The starting design is a nanobody that has yet to find a definite seat on its target, the small ribosomal subunit protein uS8c: the model cannot say with confidence how the two fit together. Every structure and effect described here is a computer prediction, and none has been checked by experiment.

Starting nanobody: QVQLVESGGGSAQPGGSLRLSCAVSGSILILDKMGWFRQAPGKQRELVARIYASDGSTNYADSVKGRFTISRDNGWNTVYLQSNSLKPEDSAVYYCNVVEYIPEYGFNAFYWGQGTQVTVSS

Target: MVTDNIADMLTRIRNANMVKHEIVEIPGTKMSKAIAEILKEEGFIENFETYTENSNQYLLLSLKYEGQSRERIINKIERVSKPGLRVYANSKTLPLVLNGLGIAIISTSKGVMTNRKAKSLGIGGEVLCYIW

Modelled complex:
């Protein structure tokens, strides 16, 4: 049984990225889709697709590697807020990841977004993860 | 490295048949399942048929039930899609799919072939 679906998603991505695998399957949820959309929008993954099998929805994330050596685009993914140890930030305390080269994904009252977007809206929220 | 090569695509008339084949080569740690997906222009790739290595059971999209049959050779080196009673809406690029379970890392690795075009005249 998975009690932290975000952590499960991030672990699957991290492990596939470690061995430079091309495509990883993630259980499809409203949250996992939102995170995947941000990863695609920010250039950390190439794309994602959805499909249904036996009434369950799944995401297929196409991981991104660059150059002849297939350098990883995602260097690190770190789960921040967890069940039993939630982490919040207001608009003034939103983290800056790798001097702006990385991102934090924030769950806010206006939806799931990057730290940069949350700051521009003047809102805070729960810090879900860092990616750089 | 797992490699997938599709063949058997082409043109057909409505009501006709095509047999798609997918040759699977390379080392697979634990075969989970094989299948066929398709993608029509402007649409997302969709699962058409699946066969599970554990018990040989199959599953089909509603749009192809009774018309398409997935099968494989005894060694799981080739997977087939027998496509009967073809309709214009079956026109798409068909992709072979193999899924392997990687126990050391706890994830399923997805592999696609290059695709083979199926065109059914309208």
């Amino acid at each position: 049984m998975v009690t932290d679906n975000i952590a499960d998603m991030l672990t699957r991505i991290r492990n596939a990225n470690m061995v430079k695998h091309e495509i990883v399957e993630i259980p499809g949820t409203k949250m996992s889709k939102a995170i995947a959309e941000i990863l695609k929008e920010e250039g950390f993954i190439e794309n994602f697709e959805t499909y249904t099998e036996n009434s369950n929805q799944y995401l297929l994330l196409s991981l991104k590697y660059e150059g002849q050596s297939r350098e990883r685009i995602i260097n690190k993914i770190e789960r921040v807020s967890k069940p039993g140890l939630r982490v919040y930030a207001n608009s003034k305390t939103l983290p800056l990841v790798l001097n702006g080269l990385g991102i934090a994904i924030i769950s806010t009252s206006k939806g799931v977004m990057t730290n940069r977007k949350a700051k521009s809206l003047g809102i805070g929220g729960e810090v879900l993860c860092y990616i750089w | 490295q797992v490699q997938l090569v599709e063949s058997g695509g082409g043109s057909a008339q409505p009501g006709g048949s095509l047999r798609l084949s997918c040759a699977v080569s390379g080392s697979i740690l634990i075969l989970d399942k094989m299948g066929w997906f398709r993608q029509a222009p402007g649409k997302q790739r969709e699962l058409v048929a699946r066969i599970y290595a554990s018990d040989g059971s199959t599953n089909y999209a509603d749009s192809v039930k009774g018309r398409f049959t997935i099968s494989r050779d005894n060694g799981w080196n080739t997977v087939y899609l027998q496509s009967n009673s073809l309709k214009p809406e079956d026109s798409a690029v068909y992709y072979c799919n193999v899924v392997e379970y990687i126990p050391e890392y706890g994830f399923n690795a997805f592999y696609w072939g290059q695709g083979t075009q199926v065109t059914v005249s309208s």

Residues are numbered sequentially along each chain, with no antibody numbering scheme. Each step is compared with the parent sequence, the best design up to that point.

The first step, Y52S, exchanges an aromatic ring in the nanobody's CDR2 for a small hydroxyl side chain. With the complex unsettled, Tyr52 has no assignable partner. The substitution is predicted to diminish binding. The variant is equally hard to place, so no particular contact explains the loss.

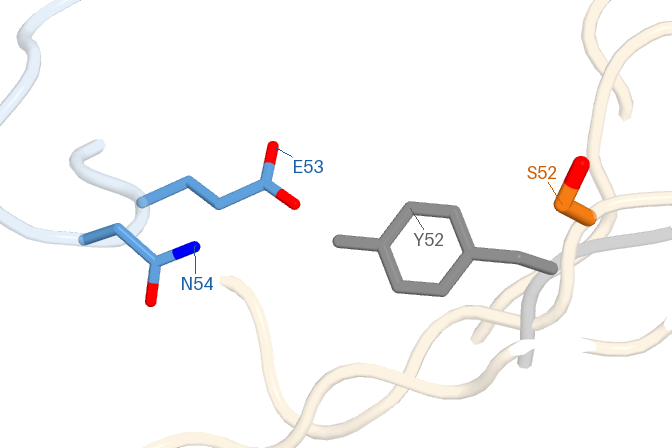
Y52S near target Glu53 and Asn54, with the old side chain in gray, the new one in orange and target residues in blue. Dashes in these pictures mark polar contacts in a single prediction; the discussion ignores those that don't recur across predictions.

F110L turns to CDR3, where the contacts of Phe110 are likewise unknown. Leucine, hydrophobic but not aromatic, comes out behind in the prediction. No reliable pose emerges, though the result suggests that hydrophobicity alone is not enough here.

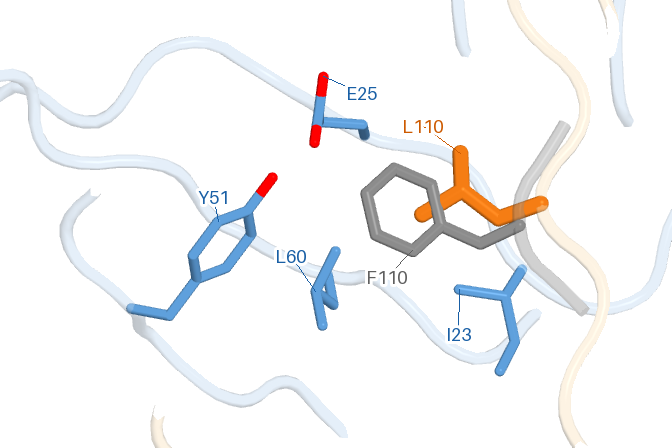
F110L beside target Ile23, Glu25, Tyr51 and Leu60.

F110T replaces the same phenylalanine with a short, branched, partly polar residue. The calculation disfavors it. The orientation remains uncertain, and the loss of nonpolar surface is only a possible cause.

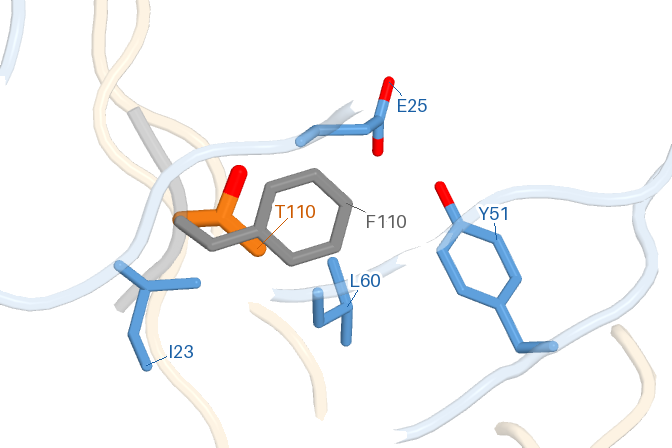
F110T, shown with target Ile23, Glu25, Tyr51 and Leu60.

With F110N, the ring gives way to an amide that can donate and accept hydrogen bonds. Predicted binding diminishes, again without a settled complex. Neither polar nor aliphatic replacements have so far matched phenylalanine.

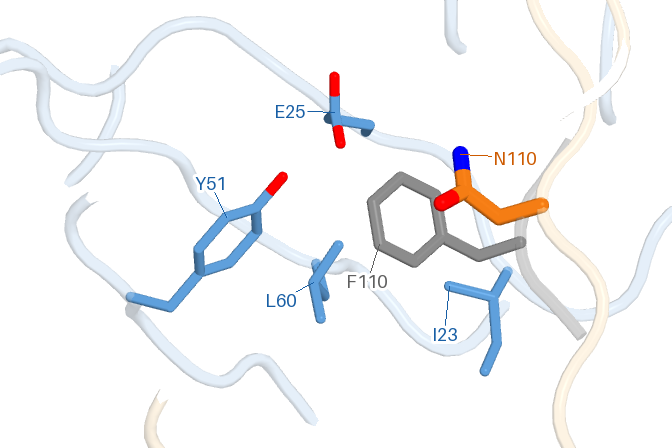
Target Ile23, Glu25, Tyr51 and Leu60 around F110N.

R50K keeps a positive charge in CDR2 while changing the group that carries it. Arg50 has no dependable contacts to compare. Lysine comes out behind in the prediction and leaves the docking unresolved, so there is no structural explanation to offer.

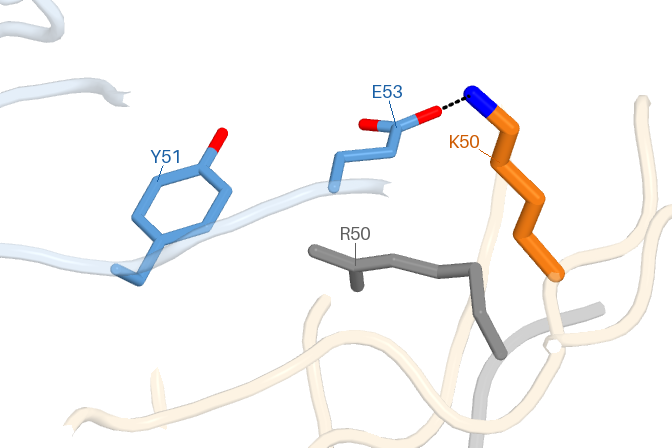
R50K near target Tyr51 and Glu53.

R50N instead gives that arginine's place to a short, neutral amide. This substitution is predicted to boost binding, and it enters the parent sequence. The nanobody now adopts a credible pose, in which Asn50 lies against the target's strand residue Glu53 and hydrogen-bonds to it. A positive charge might seem the natural partner for glutamate, yet asparagine outdoes both arginine and lysine. The likely reason is fit: a long side chain may crowd this spot, whereas a short one lets the surfaces meet.

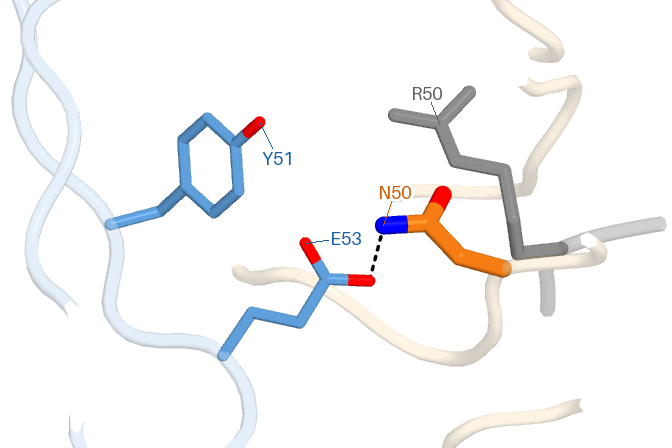
R50N with target Tyr51 and Glu53.

The next step is K33R, in CDR1. Lys33 forms salt bridges with target Glu25 and Glu53 and a hydrogen bond with target Tyr51. The calculation favors arginine, which is carried forward alongside Asn50. Arg33 keeps the links to Glu25 and Tyr51 but gives up Glu53, which gains a hydrogen bond from the binder's Asn59. Elsewhere on the binder, Asn108 trades a hydrogen bond with target Arg12 for one with Glu25, Val99 loses touch with Glu25, and Asp32 no longer sits close to that like charge. The benefit probably comes from this wider rearrangement, with arginine's broad guanidinium group holding Glu25 while a repulsion is relieved.

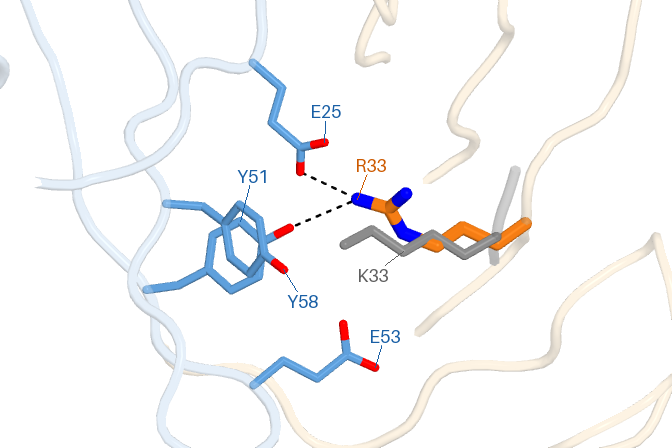
K33R among target Glu25, Tyr51, Glu53 and Tyr58.

F107H puts a smaller, more polar ring into CDR3. Phe107 nestles against Arg12, Asn15, Ala16 and Val19 on a target helix, together with loop residue His21 and strand residue Val24. The variant comes out far behind in the prediction. His107 hydrogen-bonds to His21 and still touches it, Asn15 and Ala16, but loses Arg12, Val19 and Val24. The binder's Asn108 also loses its hydrogen bonds to Glu25, including the pairing of their backbones, and Ile102 replaces Tyr111 against His21. Phenylalanine appears to fill a largely nonpolar hollow and anchor the surrounding loop, a role for which a new hydrogen bond is poor compensation.

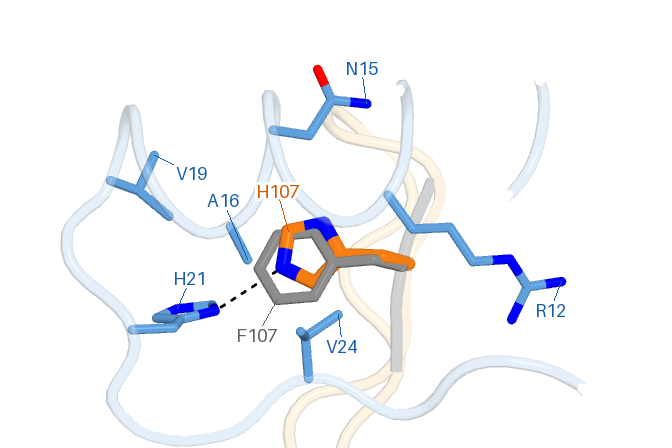
F107H amid target Arg12, Asn15, Ala16, Val19, His21 and Val24.

F110I revisits a position whose surroundings can now be seen. Phe110 rests on the target's strand residues Ile23 and Leu60, and its backbone hydrogen-bonds to that of Ile23. Isoleucine is predicted to diminish binding sharply. It preserves all these contacts and even touches Glu25, so the contacts themselves do not explain the drop. Perhaps a side chain branched close to the backbone fits this patch less well than a flat ring.

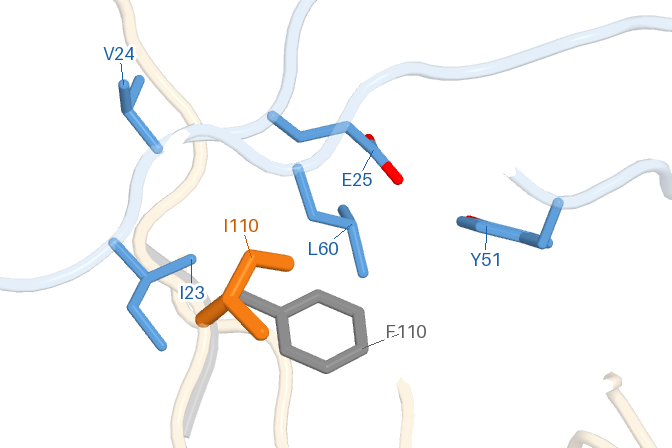
F110I with target Ile23, Val24, Glu25, Tyr51 and Leu60.

Y105M substitutes a flexible, sulfur-containing chain for another CDR3 aromatic. Tyr105 lies across Asn15, Met18 and Val19 of the target helix, with a backbone hydrogen bond to Asn15. Methionine is disfavored by the calculation. It retains that bond and the packing against Asn15 and Met18, but no longer reaches Val19. The broad ring probably covers the helix face more completely.

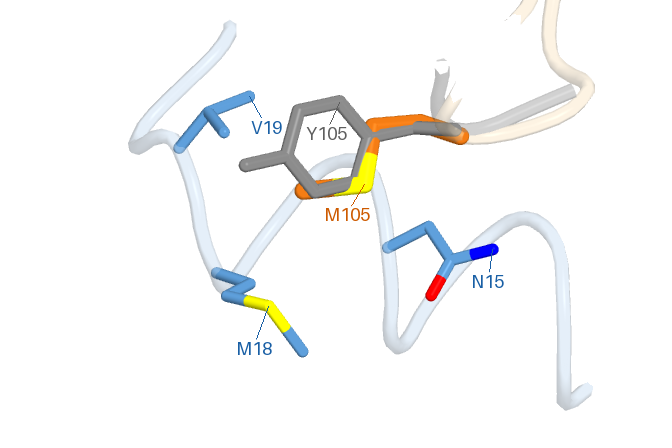
Y105M against target Asn15, Met18 and Val19.

F110L now returns in the parent sequence carrying Arg33 and Asn50, where Phe110 covers target Ile23 and Leu60. Leucine again comes out behind in the prediction. It touches the same residues and keeps the backbone bond to Ile23. The difference presumably lies in how closely the surfaces match, since sharing partners need not mean packing equally well.

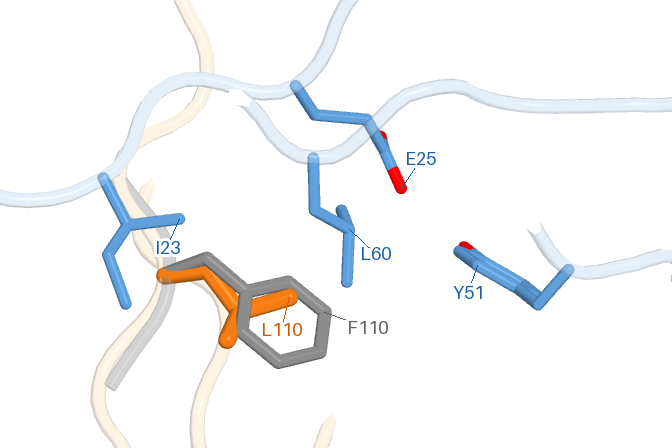
F110L in the Arg33 and Asn50 background, with target Ile23, Glu25, Tyr51 and Leu60.

F110S strips away the ring that lies on Ile23 and Leu60, leaving a small polar group. The calculation strongly disfavors it, and the nanobody can no longer be placed reliably. Taken together, the replacements at this position suggest that both nonpolar bulk and aromatic shape matter.

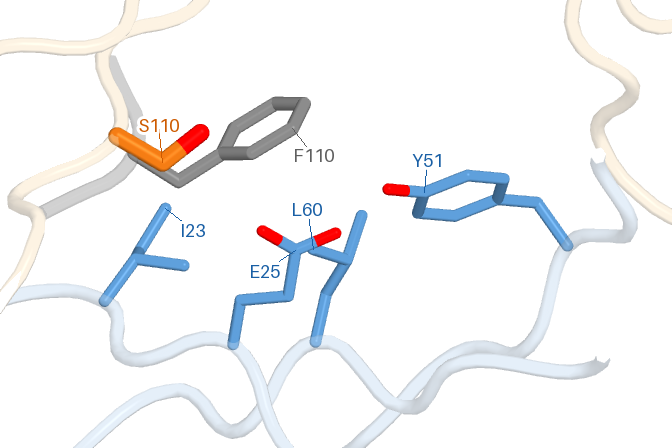
F110S near target Ile23, Glu25, Tyr51 and Leu60.

Y111G removes the neighboring side chain altogether. Tyr111 leans on target His21 and hydrogen-bonds to it. Binding is predicted to diminish. Gly111 makes no lasting contact with the target, and the lost interaction with His21, perhaps compounded by a looser backbone, is the likely cost.

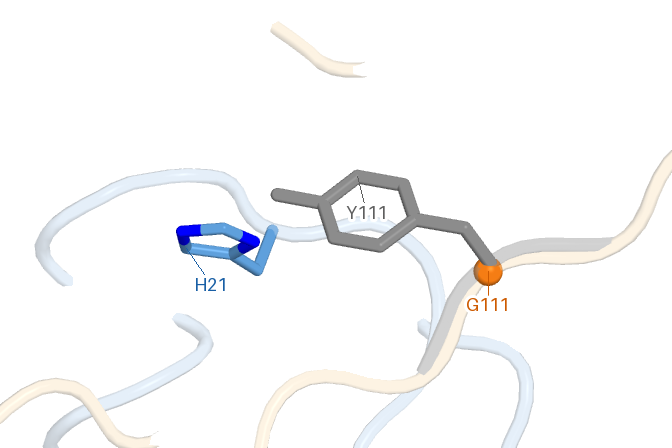
Y111G beside target His21.

G106P exchanges the most flexible residue for the most constrained, between the binder's Tyr105 and Phe107. Gly106 has no persistent contact with the target. Proline comes out ahead in the prediction and joins the parent sequence. The backbone hydrogen bond to target Asn15 now comes from Pro106 instead of Tyr105. Since a bond has merely moved, the gain plausibly reflects a stiffer loop that holds the flanking rings in position against the helix.

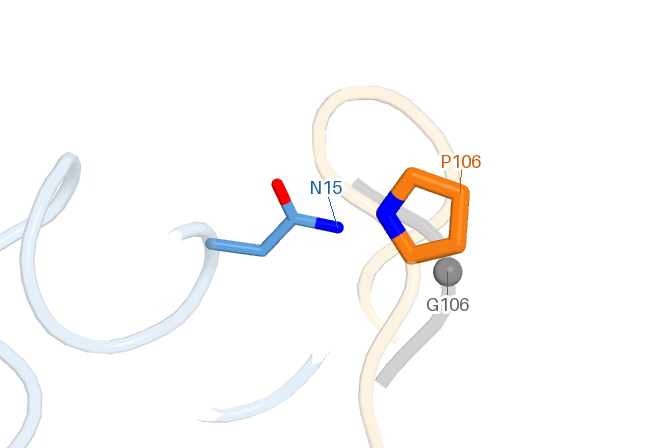
G106P next to target Asn15.

N59A trims a CDR2 amide to a methyl group. Asn59 hydrogen-bonds to target Glu53 and Asn54 and also rests against Glu53. Predicted binding is essentially unchanged, and the parent sequence keeps asparagine. Ala59 still touches Glu53 but forms neither hydrogen bond. Those bonds seem to contribute little, perhaps because water can satisfy the same groups about as well.

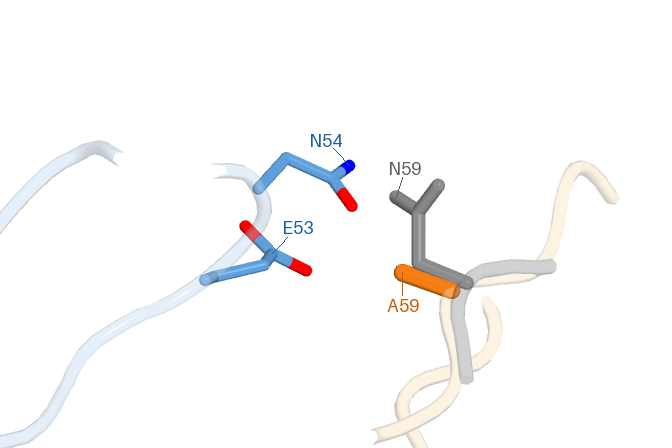
N59A with target Glu53 and Asn54.

F107H is then repeated with Pro106 in place. As before, Phe107 contacts target Arg12, Asn15, Ala16, Val19, His21 and Val24. Histidine is predicted to diminish binding greatly, and this time no trustworthy pose remains. The adjacent proline evidently cannot make up for the loss of the nonpolar ring.

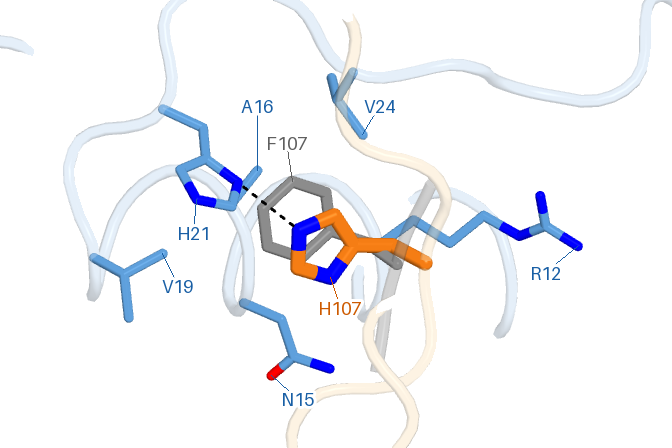
F107H in the Pro106 background, with target Arg12, Asn15, Ala16, Val19, His21 and Val24.

The best design overall carries K33R, R50N and G106P. It comes out far ahead of the starting nanobody in the prediction, and its interface is modelled with confidence.

Final nanobody: QVQLVESGGGSAQPGGSLRLSCAVSGSILILDRMGWFRQAPGKQRELVANIYASDGSTNYADSVKGRFTISRDNGWNTVYLQSNSLKPEDSAVYYCNVVEYIPEYPFNAFYWGQGTQVTVSS

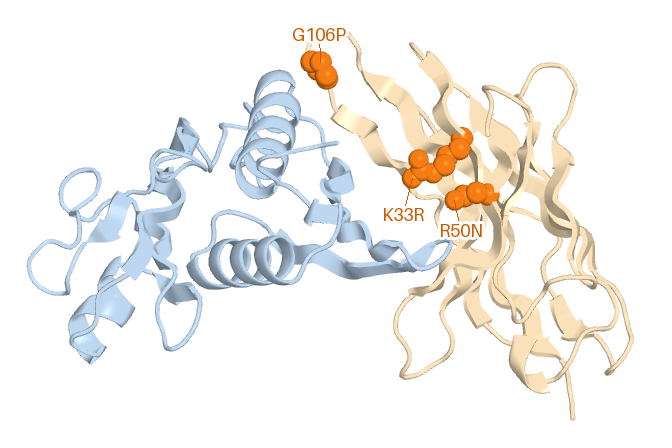
The final complex, with the target in pale blue, the binder in pale orange and the side chains changed from the start as orange spheres.

Against this target, the predictions favor an aromatic CDR3 spanning a helix and a neighboring strand. The binder's Phe107 fills the hollow between target residues including Ala16, Val19 and Val24, while Phe110 covers Ile23 and Leu60. Tyr105 lies along the helix and Tyr111 meets His21. Proline is preferred to glycine at position 106, and the backbones of binder Asn108 and Phe110 pair with those of target Glu25 and Ile23.

On the polar side, the calculation prefers arginine at position 33 for the target's Glu25 and Tyr51, and a short neutral amide at position 50 for Glu53. Binder Tyr52, which also hydrogen-bonds to Glu53, is better kept than reduced to serine, whereas position 59 accepts alanine. The framework adds contacts that no step probes: Phe37 and Leu47 against target Tyr51, Arg45 paired with Glu49, and Trp112 on Leu60. The predictions argue against long basic side chains at position 50, against shrinking the CDR3 rings or making them polar, and against treating aliphatic residues as their equals.